# Pairing charges and covering nonpolar surface on a putative ferredoxin

The site on this putative ferredoxin from Actinomycetes posed a problem of mixed chemistry. Leucines and isoleucines lay among arginines and acidic residues, so a binder had to cover nonpolar surface while leaving nearby charges with either water or a partner.

Target sequence: MSIRDRLAGIAAPDTDARLAVDRVACEGRGICSELLAPAFTSDEWGYPIVHDEHVDADLGATAIRLCPVRALRWR

Starting binder, an 84-residue miniprotein: GPYGSIIVIAVREFAEIYREFMDEGDEEGMRDTLRILSKIIALASRDQALVILEIARDYGVADVWNVAVRHLRKNFGVEVPLQQ

Every structure and binding effect described here was predicted by computation, not measured. Each round changed the binder and was compared with the baseline, the best design up to that point.

## Helix 1 and its surroundings

Round 1 introduced Y3E, which scored about level with the baseline. Neither tyrosine nor glutamate made steady target contact from this loop, so the new charge had no evident partner. The baseline stayed.

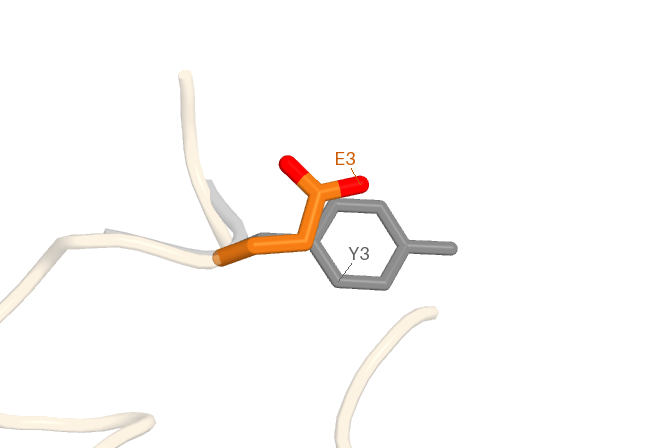
Y3E, with the old side chain gray and the new one orange; target residues, blue in the close-ups, are too distant to appear here. In every panel, a dashed line is a polar contact in that particular model; some don't hold up in repeat predictions, and the text doesn't count them.

In round 2, F14H was predicted to be tolerated, without earning a place in the baseline. Phenylalanine had packed against target L7 and T62, whereas histidine hydrogen-bonded to target R65. The polar contact may have roughly repaid the lost packing.

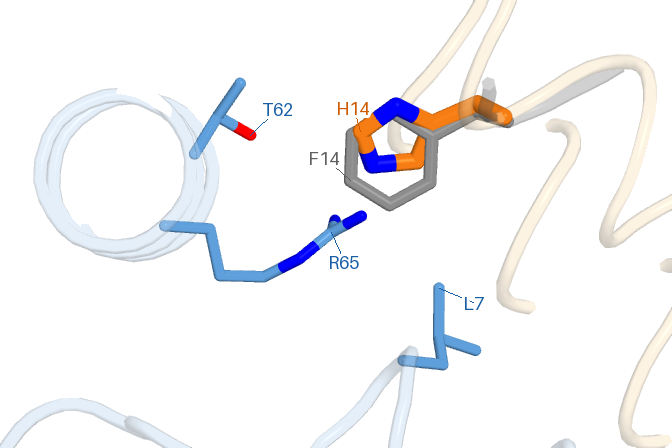
F14H beside target L7, T62 and R65.

Round 3 combined A10I, T33M and R35Y, and the predicted effect was strongly negative. Binder I10 pressed against target R65 and L66, and binder M33 reached target I3. Binder Y35 lay against target L59, giving up the arginine's salt bridge to target D58. Binder I6, K39 and L43 each lost some packing, suggesting that the new side chains disturbed the fit. The set was dropped.

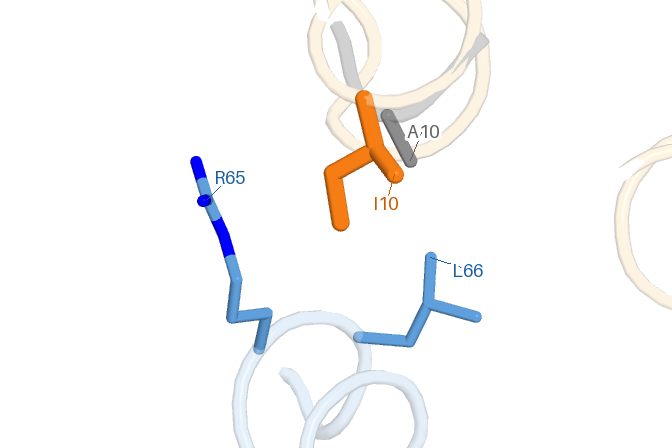
A10I near target R65 and L66, with the old binder laid onto the new pose.

I17V, in round 4, left predicted binding essentially unchanged and was not kept. The shorter valine still rested against target R6, and binder F14 gained contact with target I3. Isoleucine's extra carbon seemed dispensable.

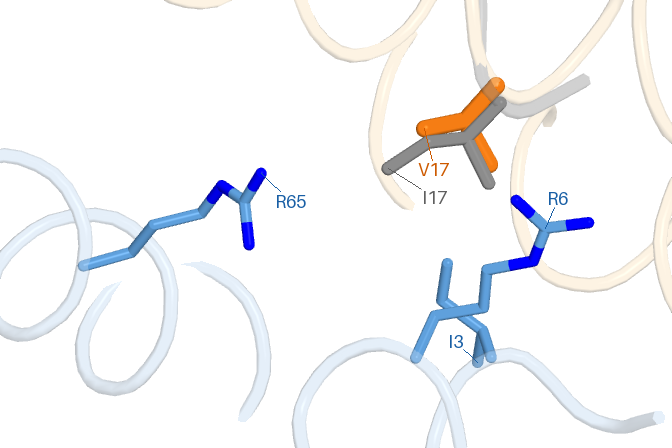
I17V with target I3, R6 and R65.

Round 5 tested F14Y, which was also predicted to be neutral. Tyrosine preserved the packing against target L7 and T62 and added a hydrogen bond to that threonine. Such a bond can merely replace one made with water, which may explain the lack of gain. The starting design remained the baseline.

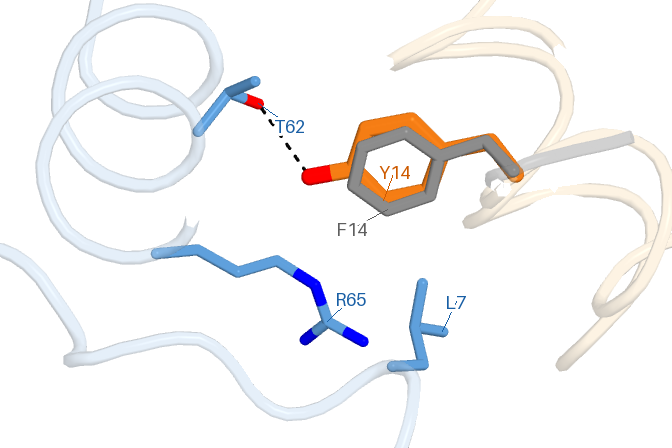
F14Y among target L7, T62 and R65.

## The nonpolar patch and the charged rim

Round 6 brought together I6M, F14H and E79D, and was predicted to bind more tightly. Binder M6 covered the same patch as isoleucine, target I31, E34, L35 and L66, and added a backbone hydrogen bond with target E34. A flexible, unbranched side chain may have let the backbone settle more favorably. Binder H14 again bonded to target R65, binder D79 had no steady contact, and binder L43 lost target L59. This round alone could not divide the credit, and all three mutations entered the baseline.

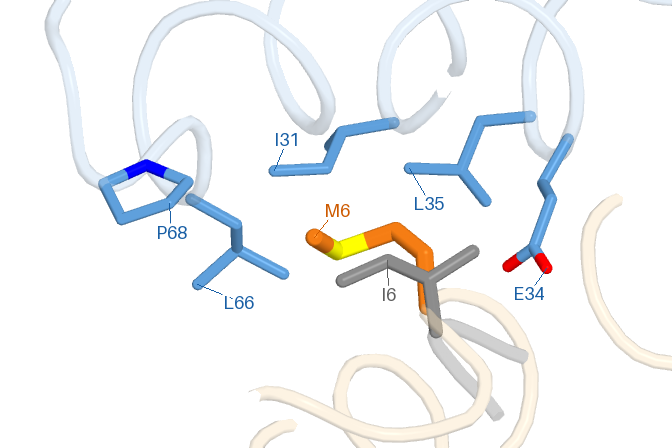
I6M against target I31, E34, L35, L66 and P68.

In round 7, E20I, F21M, G29T and R35E scored far below the new baseline and were discarded. The complex could not be modelled reliably, so only the old contacts offered clues. Binder E20 and R35 had formed salt bridges with target R6 and D58, while binder F21 had covered target I3, R4 and L7. Removing one charge, reversing another and replacing the aromatic ring plausibly undermined several attachments at once.

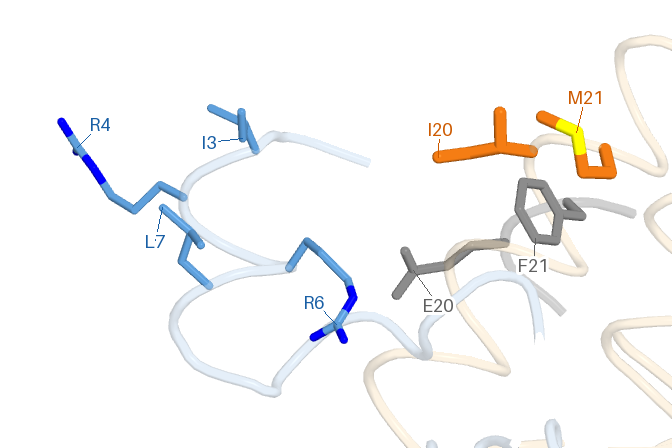
F21M and E20I near target I3, R4, R6 and L7.

The mutations of round 8, M6K, E13I, E20M and D26F, were predicted to destabilize the complex severely. Binder K6 retained the backbone hydrogen bond but no longer packed against target L35 and L66. The other mutations removed salt bridges to target R65, R6 and R4, respectively. The binder shifted, and its E16 and I17 also lost target R6. Nonpolar side chains were apparently poor substitutes for acids facing arginines, although the lysine may have shared the blame. None was kept.

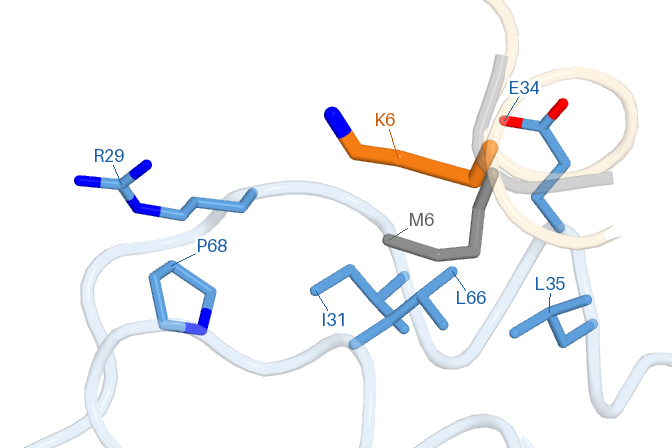
M6K with target I31, E34, L35 and L66.

Round 9 tried I7W, I17E and R35K, with a large negative predicted effect. Binder W7 gained packing against target L35 and a backbone hydrogen bond with target E34, and binder K35 preserved the bridge to target D58. Binder E17, however, moved from target R6 and L7 to target I3, while binder E16 and E20 both lost their bridges to target R6. Crowding a third acid into this stretch may have disrupted the pairing. The baseline held.

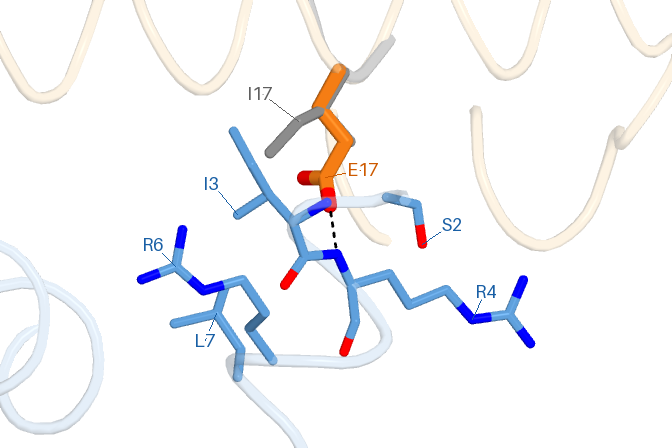
I17E beside target I3, R6 and L7.

E24V, T33D and K39R made up round 10 and were predicted to bind much more weakly. Binder K39 had bridged both target D56 and D58 and lain against target L59; arginine kept only target D56. Binder D33 placed a charge against nonpolar target L7, a likely cost, and binder V24 only grazed target I3. These mutations were set aside.

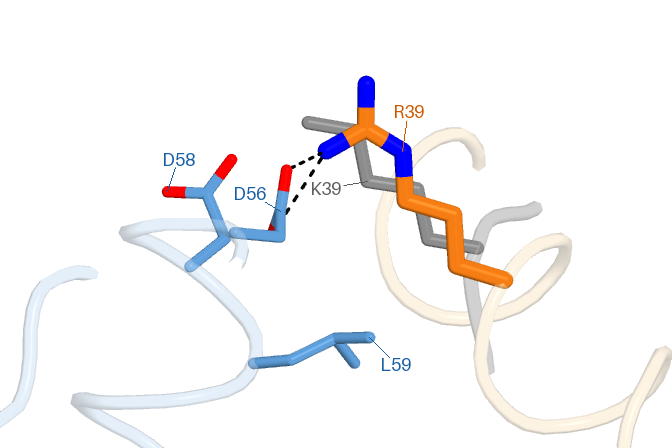
K39R facing target D56, D58 and L59.

## Helix 1 across the target's leucines

Round 11, with Y3S, H14F, V69A and K74E, scored below the baseline and was not adopted. Binder F14 recovered its packing against target L7 and T62 but gave up the hydrogen bond to target R65. The other positions had no steady target contact before or after, making position 14 the likeliest, though unproven, cause.

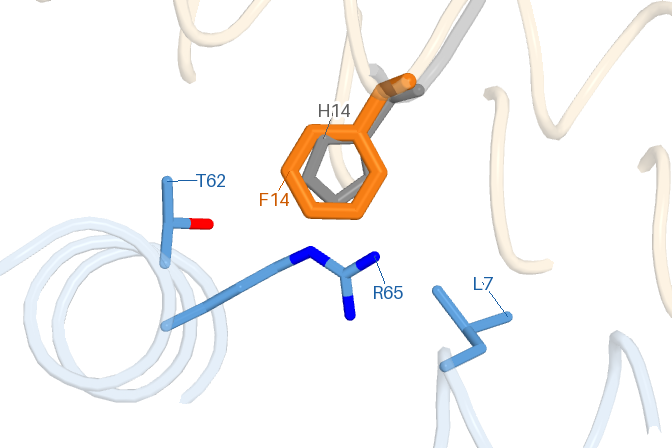
H14F near target L7, T62 and R65.

In round 12, A10D alone was predicted to be very damaging. Alanine had only brushed target L35, T62 and L66. Aspartate formed a salt bridge with target R65 but also lay against target L66, and binder M6 lost its packing with target E34 and L35. The new bridge apparently could not pay for a carboxylate beside leucine and a disturbed neighboring patch. Alanine stayed.

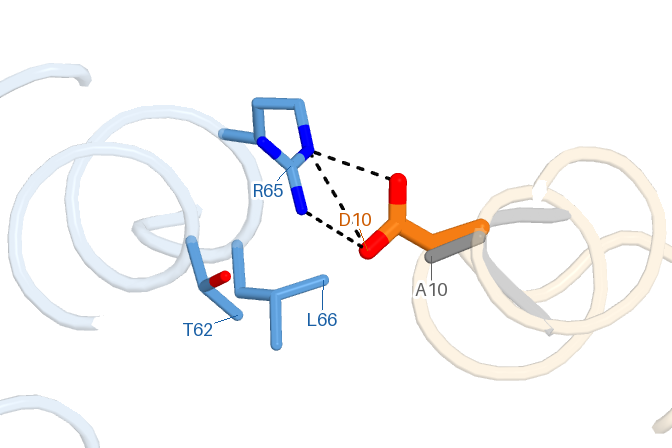
A10D with target T62, R65 and L66, the old binder laid onto the new pose.

Round 13 made the reversion M6I, and predicted binding weakened. Isoleucine touched the same target residues, but the backbone hydrogen bond with target E34 disappeared. This isolated a benefit of methionine, which was retained, and suggested that backbone placement mattered as well as coverage.

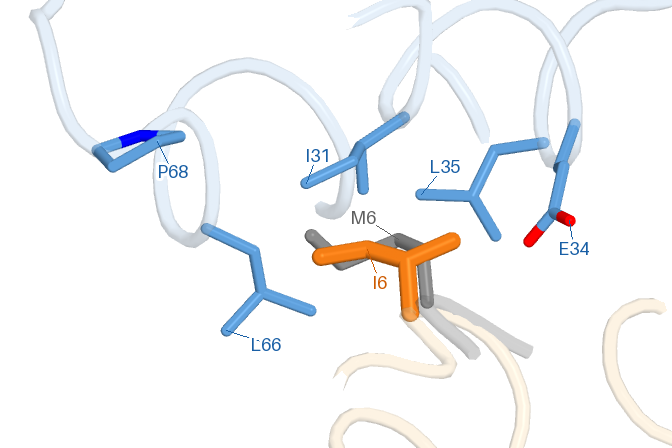
M6I against target I31, E34, L35 and L66.

The reversion H14F, in round 14, had a negative predicted effect. The hydrogen bond to target R65 again gave way to packing against target L7 and T62, and binder L43 regained target L59. Histidine therefore stayed. It had been neutral in the starting design, so its value seemed to depend on the mutations that joined it in round 6.

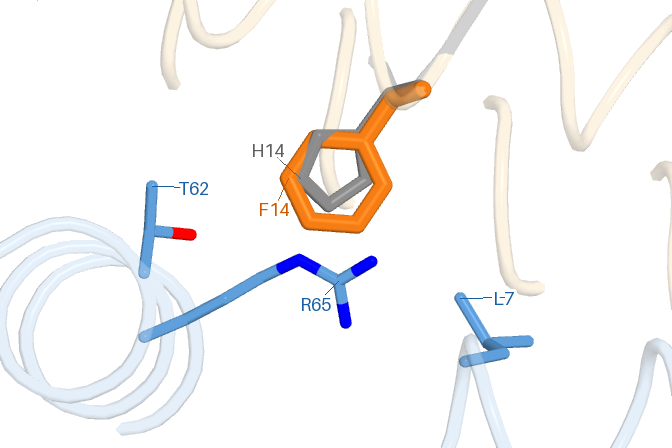
H14F with target L7, T62 and R65.

## Side chains along the helical face

Round 15 combined E13V, E16D, I40W and L43I and scored far below the baseline. Binder W40 extended its reach from target L35 to target L59 and T62, but binder I43 scarcely met target L35. Binder V13 lost the bridge to target R65, while binder D16 kept the one to target R6. The larger ring did not rescue the set, which was dropped.

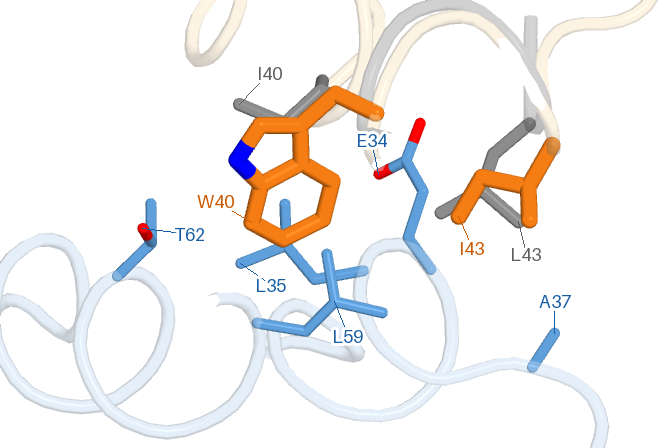
I40W and L43I near target L35, L59 and T62.

In round 16, E16L, R35E and K39A were predicted to be highly destabilizing and were rejected. No dependable binding arrangement emerged. The original residues had bridged target R6, D58 and the D56/D58 pair, respectively. The mutations left an acid where two bases had faced the aspartates, so repulsion probably compounded the lost attraction.

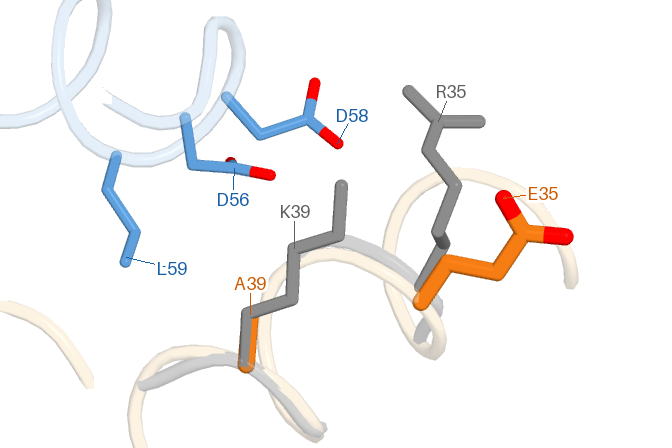
K39A and R35E near target D56, D58 and L59, with the variant laid onto the earlier design's pose.

Round 17 introduced Q48K, which was predicted to stabilize the complex. Glutamine on helix 3 had made no steady contact, whereas lysine formed a salt bridge with target E34. That new pairing was the likely source of the gain, despite binder K39 losing its packing against target D58. K48 joined the baseline.

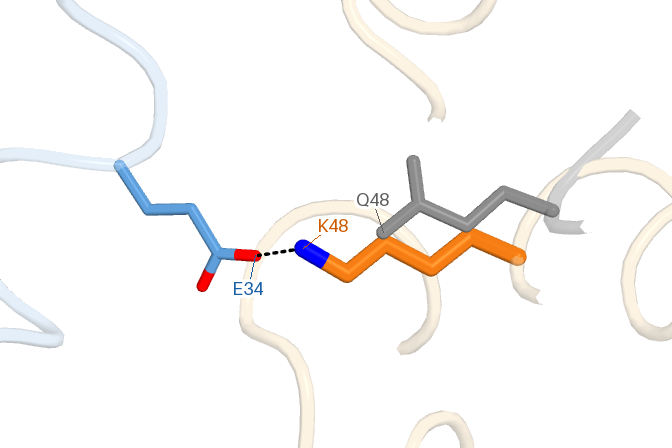
Q48K beside target E34.

A10S, V11A, R35S and K74E, tested in round 18, were together predicted to be advantageous and were carried forward. Binder S10 rested against target L35 as alanine had, and binder M6 gained target C67. Binder positions 11 and 74 had no steady contact. The bridges from binder R35 to target D58 and from binder D26 to target R4 were both lost. The contacts did not explain the improvement, but neither bridge proved essential.

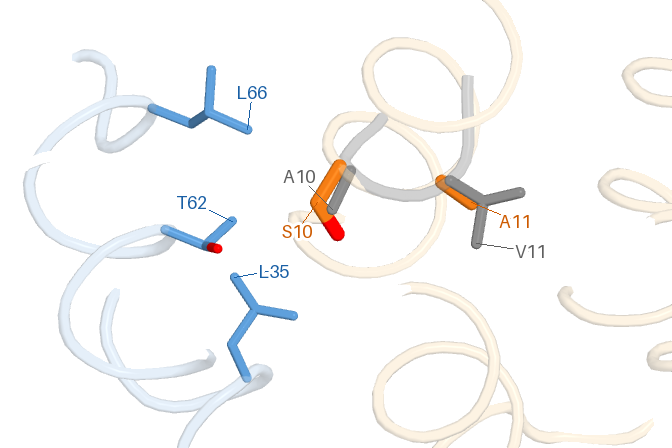
A10S and V11A near target L35, T62 and L66.

## What the site wants from a binder

The round 18 design was the best overall, scoring far above the start with a confidently predicted interface. It carried I6M, A10S, V11A, F14H, R35S, Q48K, K74E and E79D.

Final sequence: GPYGSMIVISAREHAEIYREFMDEGDEEGMRDTLSILSKIIALASRDKALVILEIARDYGVADVWNVAVRHLRENFGVDVPLQQ

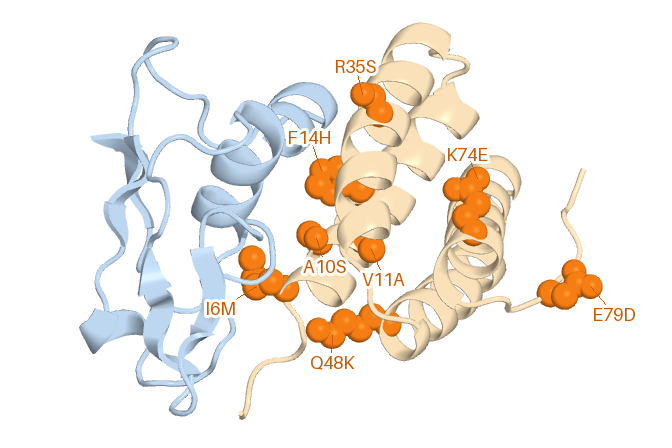
The final complex, with the target pale blue, the binder pale orange and the side chains that differ from the start as orange spheres.

The predictions favored methionine at binder position 6, covering the patch around target I31, L35 and L66, and a small, uncharged residue at position 10. Histidine was preferred to phenylalanine at position 14 once methionine was present, although in the final model it packed against target T62 without the hydrogen bond to target R65. Nonpolar binder I17 and F21 covered the target's first helix, and binder I40 and L43 met target L35. Binder Y3, initially without steady contact, ended up against target R29, I31, P68 and V69.

Around this packing, the favored designs matched charges: binder E13, E16 and E20 faced target R6 and R65, binder D32 faced target R4, binder K39 paired with target D56 and D58, and binder K48 with target E34. Of these, only K48 was tested by a single mutation. The predictions argued against stripping several such pairs at once, facing the target's aspartates with an acid, or placing charges against its leucines, even when a new salt bridge came with the change.